# Designing an antibody Fv against Sm D2

The target is small nuclear ribonucleoprotein Sm D2 from saccharomyceta.

Target sequence: MDAPDYEFSQGPLRLLATAVQQDKKVLVSLRNTHKLVASVKAFDKHCNMVLENVKEFWYDGEDGNKALRERYTAKMFLRGDSVVLVLHHE

Starting Fv, numbered sequentially along each chain: VH: QVQLQQSGPELVRPGVSVKISCKGSGYNFLGVFFHWVKQSHAKSLEWIGVFIPPFGFKNYNQKFKGRATMTVDKSSSTAYMELARLTSEDSAIYYCARQNPDEEETIHKFYWGQGTSVTVSS VL: DIVLTQSPASLAVSLGQRATISCRASESVDFMRNILLNWFQQKPGQPPKLLISAASKLASGVPARFIGSGSGTDFSLNIHPVEEDDTAMYFCQQMDFFGSTFGGGTKLEIK

In silico complex, binder last:
């Protein structure tokens, strides 16, 4: 995950390049319905990501009475094929 | 069906603030993304920002950053958007919209409130 | 920001004929396995209503005569046959990582 970030300055992956360059957080929506808010340390053209300071959120429980769950992970490798949506976090 | 009920019309003078509410029902309020959109009398639509309640996540359109403030009240299942230092150019209809991010089929879908008319008169 | 350019700005179509509305994005709106492109209908005095999601997926309760297509940067909304109830503004919308943008709108009238 050490590829130069500047090669993605155009196109849809420039958000990730910007996040790495500016040390900004992103929100990542995952196929298992979990959400991550994290710093992006590195990424590749397949949206595999090395994330740091990951706050993970999900809902757990039965329909109509779900509880919000949280988990902190200091570092994470995230496979791109689990990613549904990425948003820039201010 | 999802119901987003927005607060009523506002008529205000330049320089003041307005705070618009958007109350949701029929869904898990904490499981959705809330968007705010401005529609001017020229009919153009302009995205203001998104708020994601469980995370405190916010992202503002740069044009509105510093003037728009999005908040939620979990106990009343209500989202708010406050726009400060109003001018006549802020006269518009303001919509809240929800996006359900939990499924691939729904992550693209926006469902809109009825709109709140704001008129800024001198 | 991704700029969405809709054409035409205004369209008058005879009852029962085909209306075609184009939306071109300044860069690809495909992300992963998702096409982040919606179509909305807005009738006078009403909020926008979702017609098509993910470029081509029909929203609940929307008639099959609304057909969305396209990928990458070029998208279209086709309405066939056009009915009187279709008089409205039509907007495309994309959602990218920096937020969301909308096309300038297309006014459809029945002549």
């Amino acid at each position: 995950m050490d590829a130069p970030d500047y090669e993605f300055s155009q196109g849809p992956l420039r958000l990730l390049a910007t996040a790495v360059q500016q040390d900004k957080k992103v929100l990542v929506s995952l196929r298992n319905t979990h959400k991550l808010v994290a710093s992006v340390k590195a990424f590749d053209k397949h949206c595999n990501m090395v994330l740091e300071n990951v706050k993970e959120f999900w809902y757990d429980g039965e329909d109509g009475n779900k509880a919000l769950r949280e988990r902190y992970t200091a570092k994470m490798f995230l496979r791109g094929d689990s990613v549904v949506l990425v948003l820039h976090h201010e | 069906q999802v119901q987003l009920q927005q607060s009523g019309p506002e008529l205000v003078r330049p320089g003041v603030s307005v705070k618009i509410s958007c109350k949701g029902s029929g869904y898990n309020f904490l499981g959705v993304f809330f968007h705010w959109v401005k529609q001017s009398h020229a009919k153009s639509l302009e995205w203001i920002g998104v708020f994601i309640p469980p995370f405190g996540f916010k992202n503002y359109n740069q044009k509105f950053k510093g003037r728009a403030t999005m908040t939620v009240d979990k106990s009343s299942s209500t989202a708010y958007m406050e726009l400060a230092r109003l001018t006549s150019e802020d006269s518009a209809i303001y919509y809240c919209a929800r996006q359900n991010p939990d499924e691939e089929e729904t992550i693209h879908k926006f469902y809109w409130g009825q709109g709140t008319s704001v008129t800024v008169s001198s | 920001d991704i700029v969405l350019t809709q054409s035409p700005a205004s369209l008058a179509v005879s009852l029962g004929q085909r209306a075609t509305i184009s939306c071109r994005a300044s860069e690809s709106v495909d992300f992963m396995r998702n096409i982040l492109l919606n179509w909305f209908q807005q009738k006078p005095g009403q909020p926008p209503k979702l017609l098509i999601s993910a470029a081509s997926k029909l929203a609940s309760g929307v008639p099959a005569r609304f057909i969305g297509s396209g990928s990458g940067t070029d998208f279209s909304l086709n309405i066939h046959p056009v009915e009187e109830d279709d008089t409205a503004m039509y907007f495309c919308q994309q959602m990218d990582f920096f937020g969301s943008t909308f096309g300038g709108g297309t006014k459809l009238e029945i002549k």

Every structure and binding outcome described here comes from computation rather than experiment.

## The light-chain loops and CDR-H3

Step 1 combines heavy D102L in CDR-H3 with light F31Y and M32V in CDR-L1. The predicted interaction between the target and this variant suffers. Neither it nor the starting Fv can be placed reliably on the target, so contacts offer no explanation. The starting Fv remains the working design.

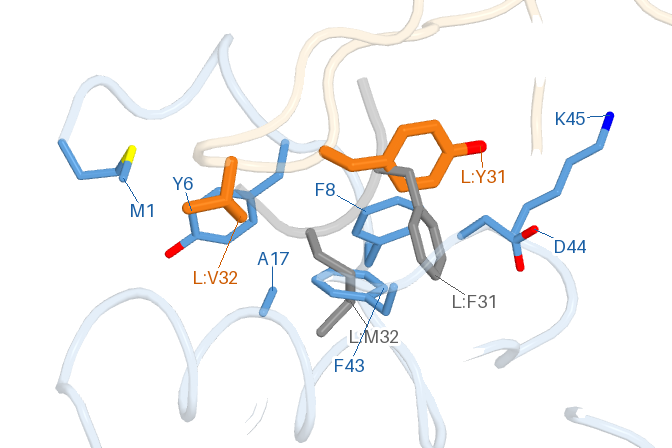
Light F31Y and M32V, with the old binder laid onto the new pose, showing old side chains in gray, new ones in orange and target residues, including Y6, F8, F43 and K45, in blue. Here and below, any dashes link polar atoms that lie close in one sampled model; the text counts only contacts that most of the models share.

Step 2 makes light F98Y in CDR-L3. The variant gains predicted affinity. It now has a defined pose, with light Y98 resting against L15 in a target helix. An aromatic ring suits a leucine neighbor, but phenylalanine has one too, so this contact does not explain why the added hydroxyl helps. The substitution enters the working design.

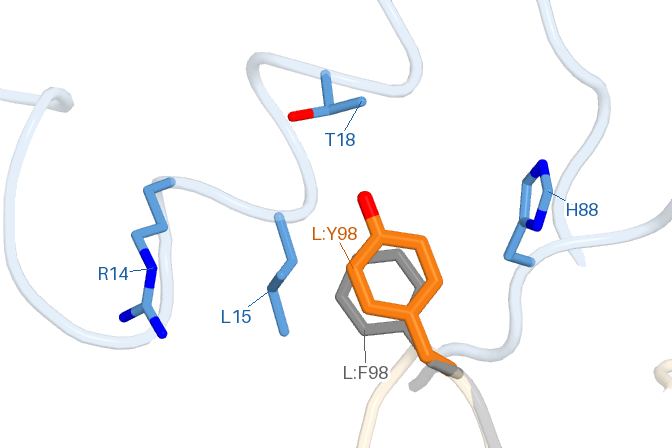
Light F98Y with target R14, L15, T18 and H88.

Step 3 introduces light M32N in CDR-L1. It would seem from the model that this leaves affinity higher. Methionine lies against target H46, C47 and G80 and makes a backbone hydrogen bond to target R31. Asparagine keeps the C47 contact and instead hydrogen-bonds to the backbone of target G80 and V83. A short amide probably suits this site because it can pair with main-chain groups that methionine can only cover. The substitution is kept.

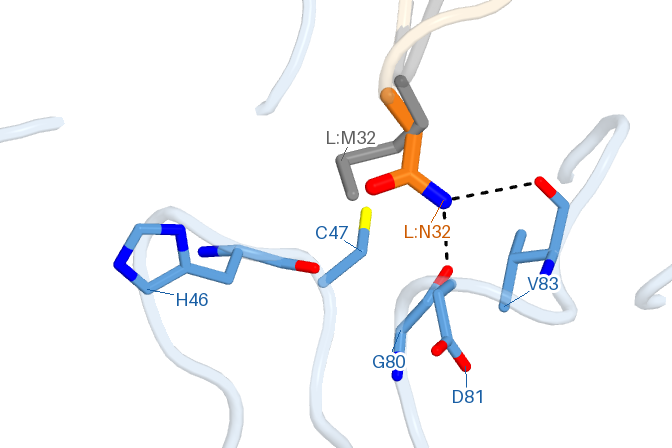
Light M32N with target H46, C47, G80, D81 and V83.

## The target's strands and the helix at P12

Step 4 makes heavy I52Y in CDR-H2. The modelled interaction benefits. Isoleucine touches L27 on a target strand, while tyrosine reaches both L27 and target K35. The pose also moves: heavy F33 leaves K35 for target L27, S29 and L85, and heavy N28 and L30 lose their hydrogen bonds to target K66 and Y59, respectively. The gain may come from the ring's longer reach, from better seating of heavy F33 among the leucines, or both. Heavy Y52 is carried forward.

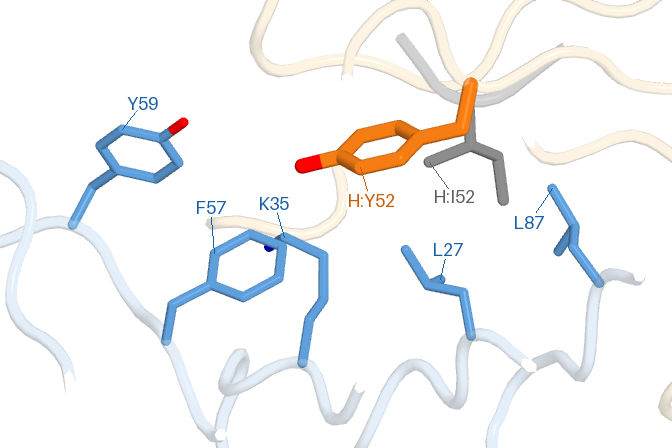
Heavy I52Y with target L27, K35, F57, Y59 and L87, the old binder laid onto the new pose.

Step 5 makes light D96L in CDR-L3. The variant is predicted to lose a great deal of affinity. Aspartate only grazes target V84 and L85, whereas leucine meets target P12 in an altered pose. Heavy P54 and F55 pick up contacts, but heavy F33 comes away from target S29 and L85, and heavy F57 from target V26. Leucine against proline is reasonable chemistry, so the cost may lie in how the loop holds its shape without aspartate. The working design keeps light D96.

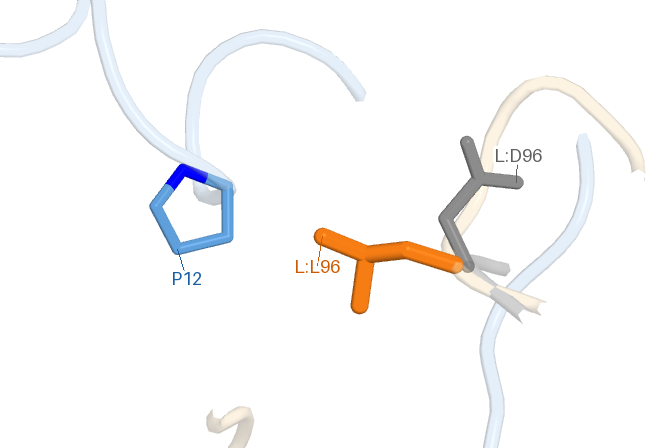
Light D96L with target P12, the old binder laid onto the new pose.

Step 6 tests heavy F55V in CDR-H2. This appears to leave computed affinity lower. Phenylalanine sits against target F57, and valine touches both that ring and target V37. The binder shifts, bringing heavy N28 and P54 against target Y59 while separating heavy F33 from target S29 and L85 and heavy Y52 from target L27. The new contacts apparently cannot repay the loss of an aromatic pairing and of packing along the strands. The substitution is discarded.

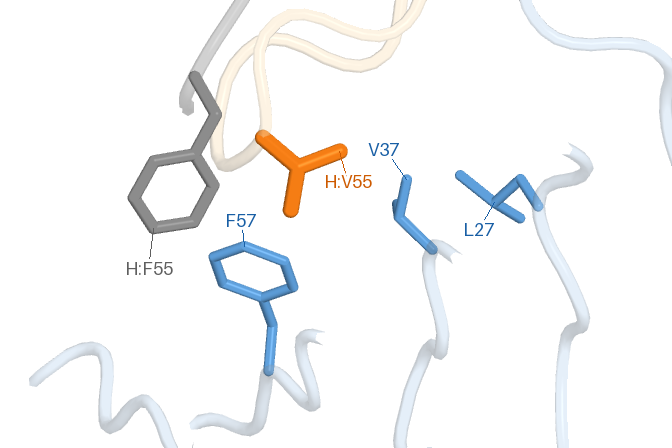
Heavy F55V with target L27, V37 and F57, the old binder laid onto the new pose.

Step 7 combines heavy F33M in CDR-H1, heavy H108Y in CDR-H3 and light N34W in CDR-L1. The predicted interaction suffers badly. In the working design, heavy F33 nestles among target L27, S29, L85 and L87, heavy H108 touches target V84, and light N34 hydrogen-bonds to target R31. The variant has no dependable pose. Removing a well-seated ring or adding bulk at the other sites could be responsible, but these effects cannot be separated. None of the three is kept.

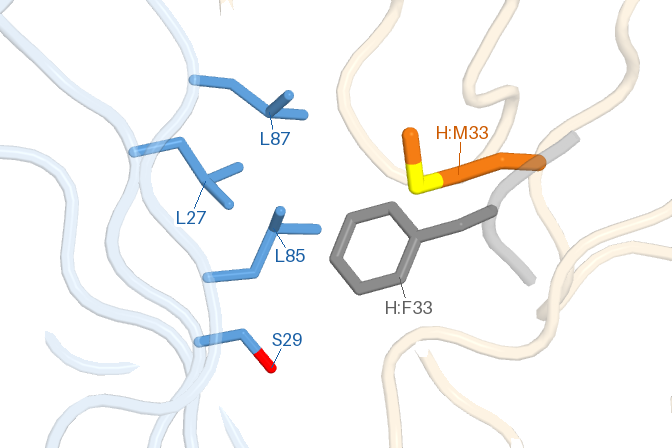
Heavy F33M with target L27, S29, L85 and L87.

## CDR-H2, CDR-H3 and CDR-L3

Step 8 combines heavy K58H, heavy D102W and light Y98V. The variant gains affinity in the model. Heavy H58 preserves the lysine's main-chain hydrogen bond with target H88 and adds contact with target E90. Heavy D102 forms a salt bridge with target K35 and touches target Y59; tryptophan gives up the charge pair and spreads across target K35, F57 and Y59. Light V98 retains target L15 and also meets target P12.

Elsewhere, heavy P101 gains a backbone hydrogen bond to target K35 as heavy Y52 leaves that lysine, and light D96 and F97 reach target P12 and L16, respectively. An indole plausibly suits a surface of aromatic rings and lysine methylenes, but no single substitution can take the credit. All three join the working design.

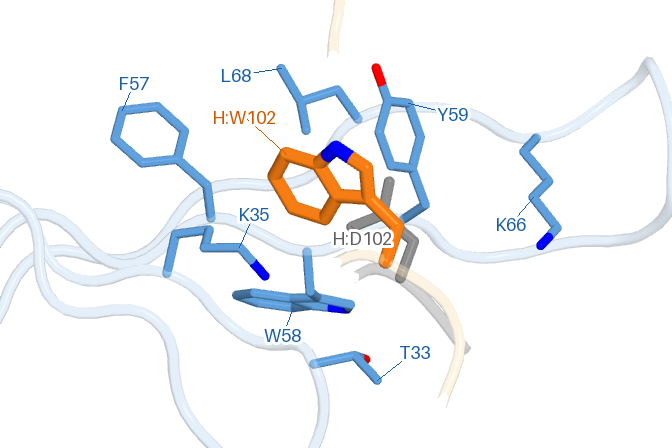
Heavy D102W with target residues including K35, F57, W58 and Y59.

Step 9 makes heavy F57L in CDR-H2. It would seem that this leaves predicted affinity lower. Phenylalanine spans target V26, L27, V37, L87, H88 and H89, of which leucine retains only L27, L87 and H89. Neighboring heavy H58 also loses its main-chain bond with target H88 and its contact with target E90. Despite some new packing by heavy Y52 and F55, hydrophobicity alone appears insufficient here, and the broad ring may help hold the adjacent backbone in register. Heavy F57 stays.

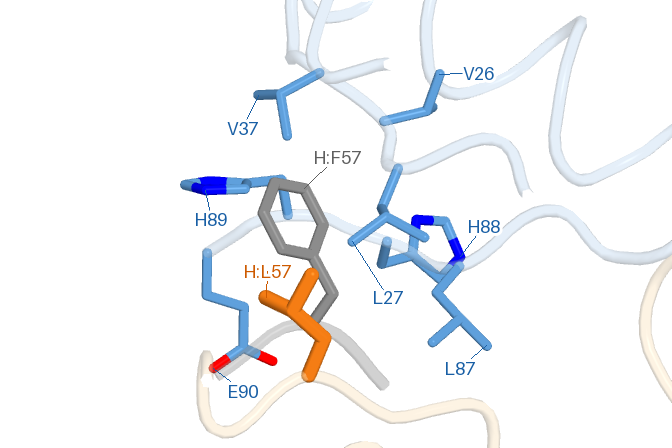
Heavy F57L with target V26, L27, V37 and L87 through E90.

Step 10 makes heavy P101D in CDR-H3. The computed interaction suffers. Proline rests against target K35 and hydrogen-bonds to it through the backbone, whereas aspartate forms a salt bridge. K35 now touches heavy F33 and Y52 instead of heavy W102, and heavy I107 loses target R31. A salt bridge must pay for desolvating its charges, and this one may be worth less than the loop shape and packing that proline supports. The working design is unchanged.

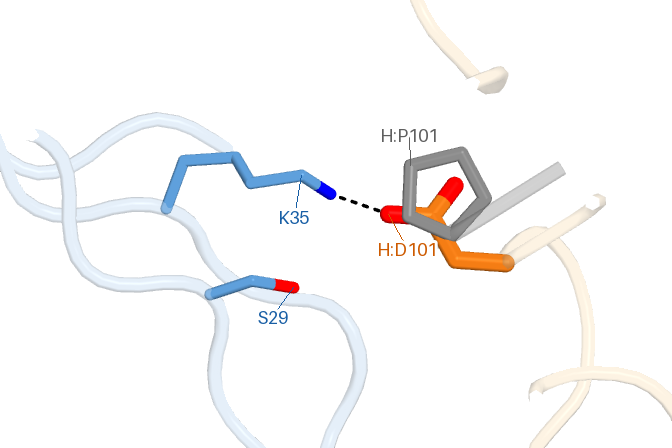
Heavy P101D with target S29 and K35.

Step 11 repeats light D96L in the current working design. The variant loses much of its predicted affinity. Both side chains touch target P12. With leucine, light F97 loses target L16, and light N32 stops packing against target G80 while gaining a backbone hydrogen bond to target R31. These modest changes do not fully explain the drop, though the same result in two backgrounds suggests that aspartate helps organize the light-chain loops. It is retained.

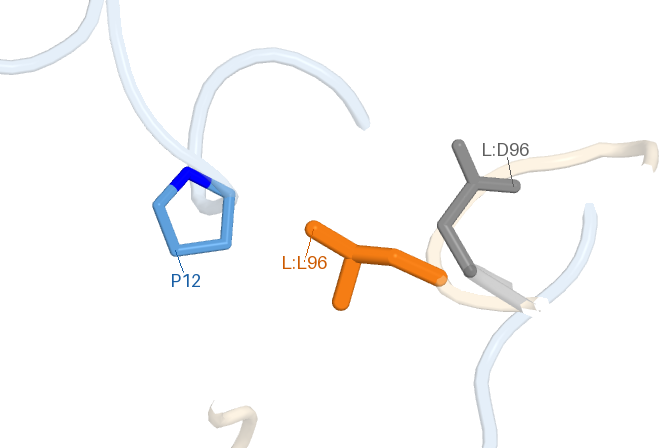
Light D96L beside target P12, with the old binder superimposed on the new pose.

Step 12 introduces heavy E104Y in CDR-H3. This appears to leave modelled affinity far lower. Glutamate only skims target R31 and T33, and tyrosine only T33. Farther away, heavy F33 loses target S29, and heavy N59 loses both its hydrogen bond to the target V86 backbone and its contact with target L87. The local contacts explain little, although a negative charge near the target's arginine may matter. Heavy E104 stays.

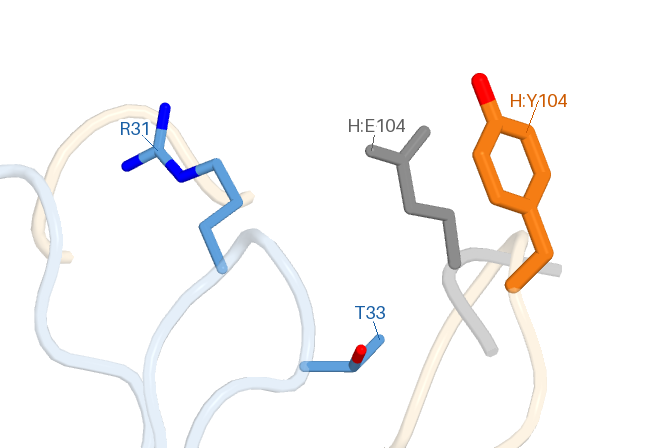
Heavy E104Y with target R31 and T33.

## Around target F57, H46 and L15

Step 13 applies heavy F55V to the current working design. The predicted interaction suffers severely. Phenylalanine lies against target F57 and makes a backbone hydrogen bond to target H89; with valine, the binder can no longer be placed with confidence. As in step 6, a small branched side chain seems a poor stand-in for the ring, and it is not adopted.

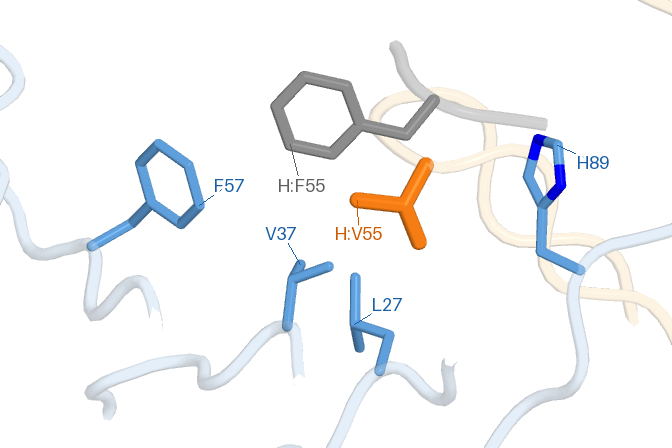
Heavy F55V with target L27, V37, F57 and H89, the variant laid onto the earlier design's pose.

Step 14 makes light F31Y alone. The variant keeps about the same predicted affinity. Phenylalanine touches H46 in a target loop, whereas tyrosine finds no consistent partner, which suggests that this contact contributes little. The working design retains light F31.

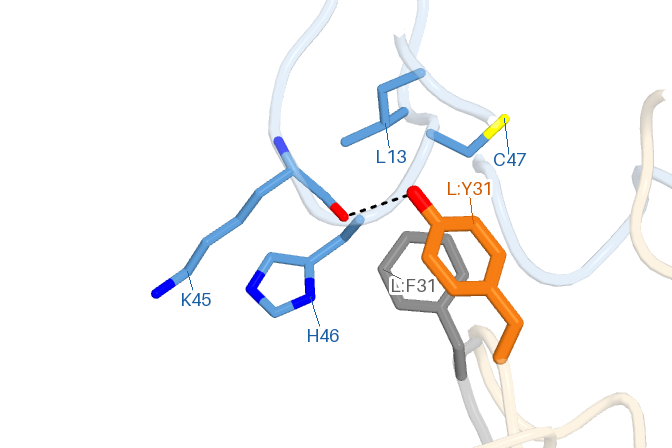
Light F31Y with target L13, K45, H46 and C47.

Step 15 combines heavy F55V, E103G and T106E. It would seem that together they leave computed affinity much lower. Beforehand, heavy F55 contacts target F57, heavy E103 forms a salt bridge with target K66, and heavy T106 has no lasting contact. Afterward, no reliable pose emerges. Step 13 shows that F55V alone can cause such a drop, so little can be inferred about the two CDR-H3 substitutions. All three are discarded.

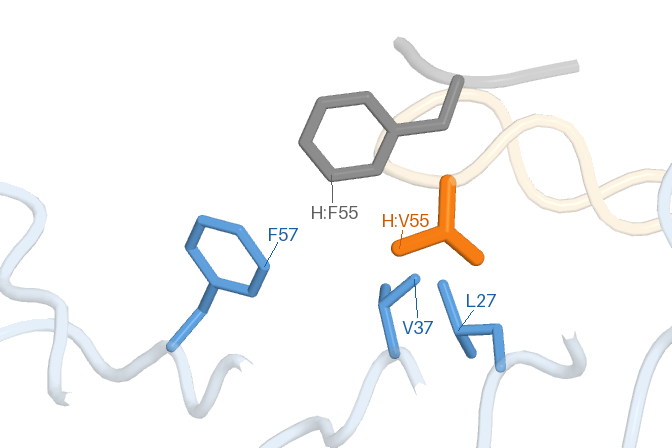
Heavy F55V with target L27, V37 and F57, the variant laid onto the earlier design's pose.

Step 16 makes light V98E in CDR-L3. The modelled interaction suffers. Valine covers target P12 and L15. Glutamate still touches L15 and hydrogen-bonds to its backbone, but both it and light D96 lose contact with P12. The new bond probably cannot offset placing a charge against this nonpolar patch. Light V98 stays.

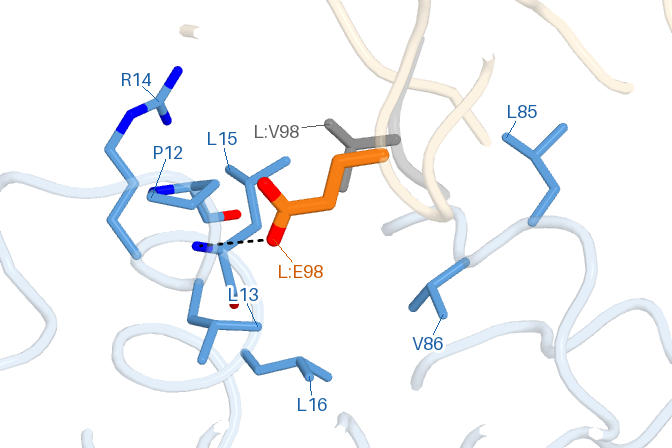
Light V98E with target P12 through L16, L85 and V86.

## The interface as a whole

The best design is the one reached in step 8. It differs from the start by heavy I52Y, K58H and D102W and light M32N and F98V. Its interface is modelled confidently, and it is predicted to bind far better than the starting Fv.

Final Fv: VH: QVQLQQSGPELVRPGVSVKISCKGSGYNFLGVFFHWVKQSHAKSLEWIGVFYPPFGFHNYNQKFKGRATMTVDKSSSTAYMELARLTSEDSAIYYCARQNPWEEETIHKFYWGQGTSVTVSS VL: DIVLTQSPASLAVSLGQRATISCRASESVDFNRNILLNWFQQKPGQPPKLLISAASKLASGVPARFIGSGSGTDFSLNIHPVEEDDTAMYFCQQMDFVGSTFGGGTKLEIK

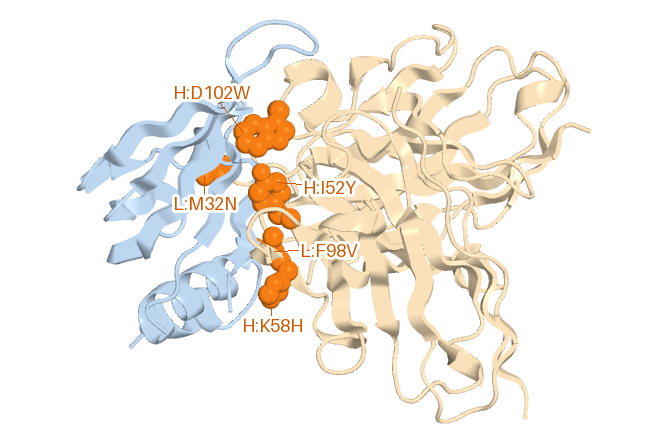
The final complex, with the target in pale blue, the binder in pale orange and side chains that differ from the start as orange spheres.

The predictions favor an aromatic heavy-chain surface over the target's strands: tyrosine at heavy 52 against target L27, phenylalanine at heavy 55 against target F57, and phenylalanine at heavy 57 across target V26, L27, V37 and L87. Heavy F33 and W102 extend this surface, though neither is tested alone. Hydrogen bonds from heavy H58 and N59 and light F97 to the backbone of target V86 or H88 line its edge, and proline is preferred to aspartate at heavy 101, beside target K35.

On the light chain, the predictions favor a small amide at position 32 to pair with the backbone around target G80. They also favor uncharged packing against the target helix from P12 to L16, supplied here by light F97 and V98.

They argue against shrinking the CDR-H2 rings to aliphatic side chains, and against trading packing for an acid at heavy 101 or light 98, even when it makes a new polar bond. They also support keeping the acids at light 96 and heavy 104, where the bulkier, uncharged replacements tried carry large predicted costs despite how lightly these residues touch the target.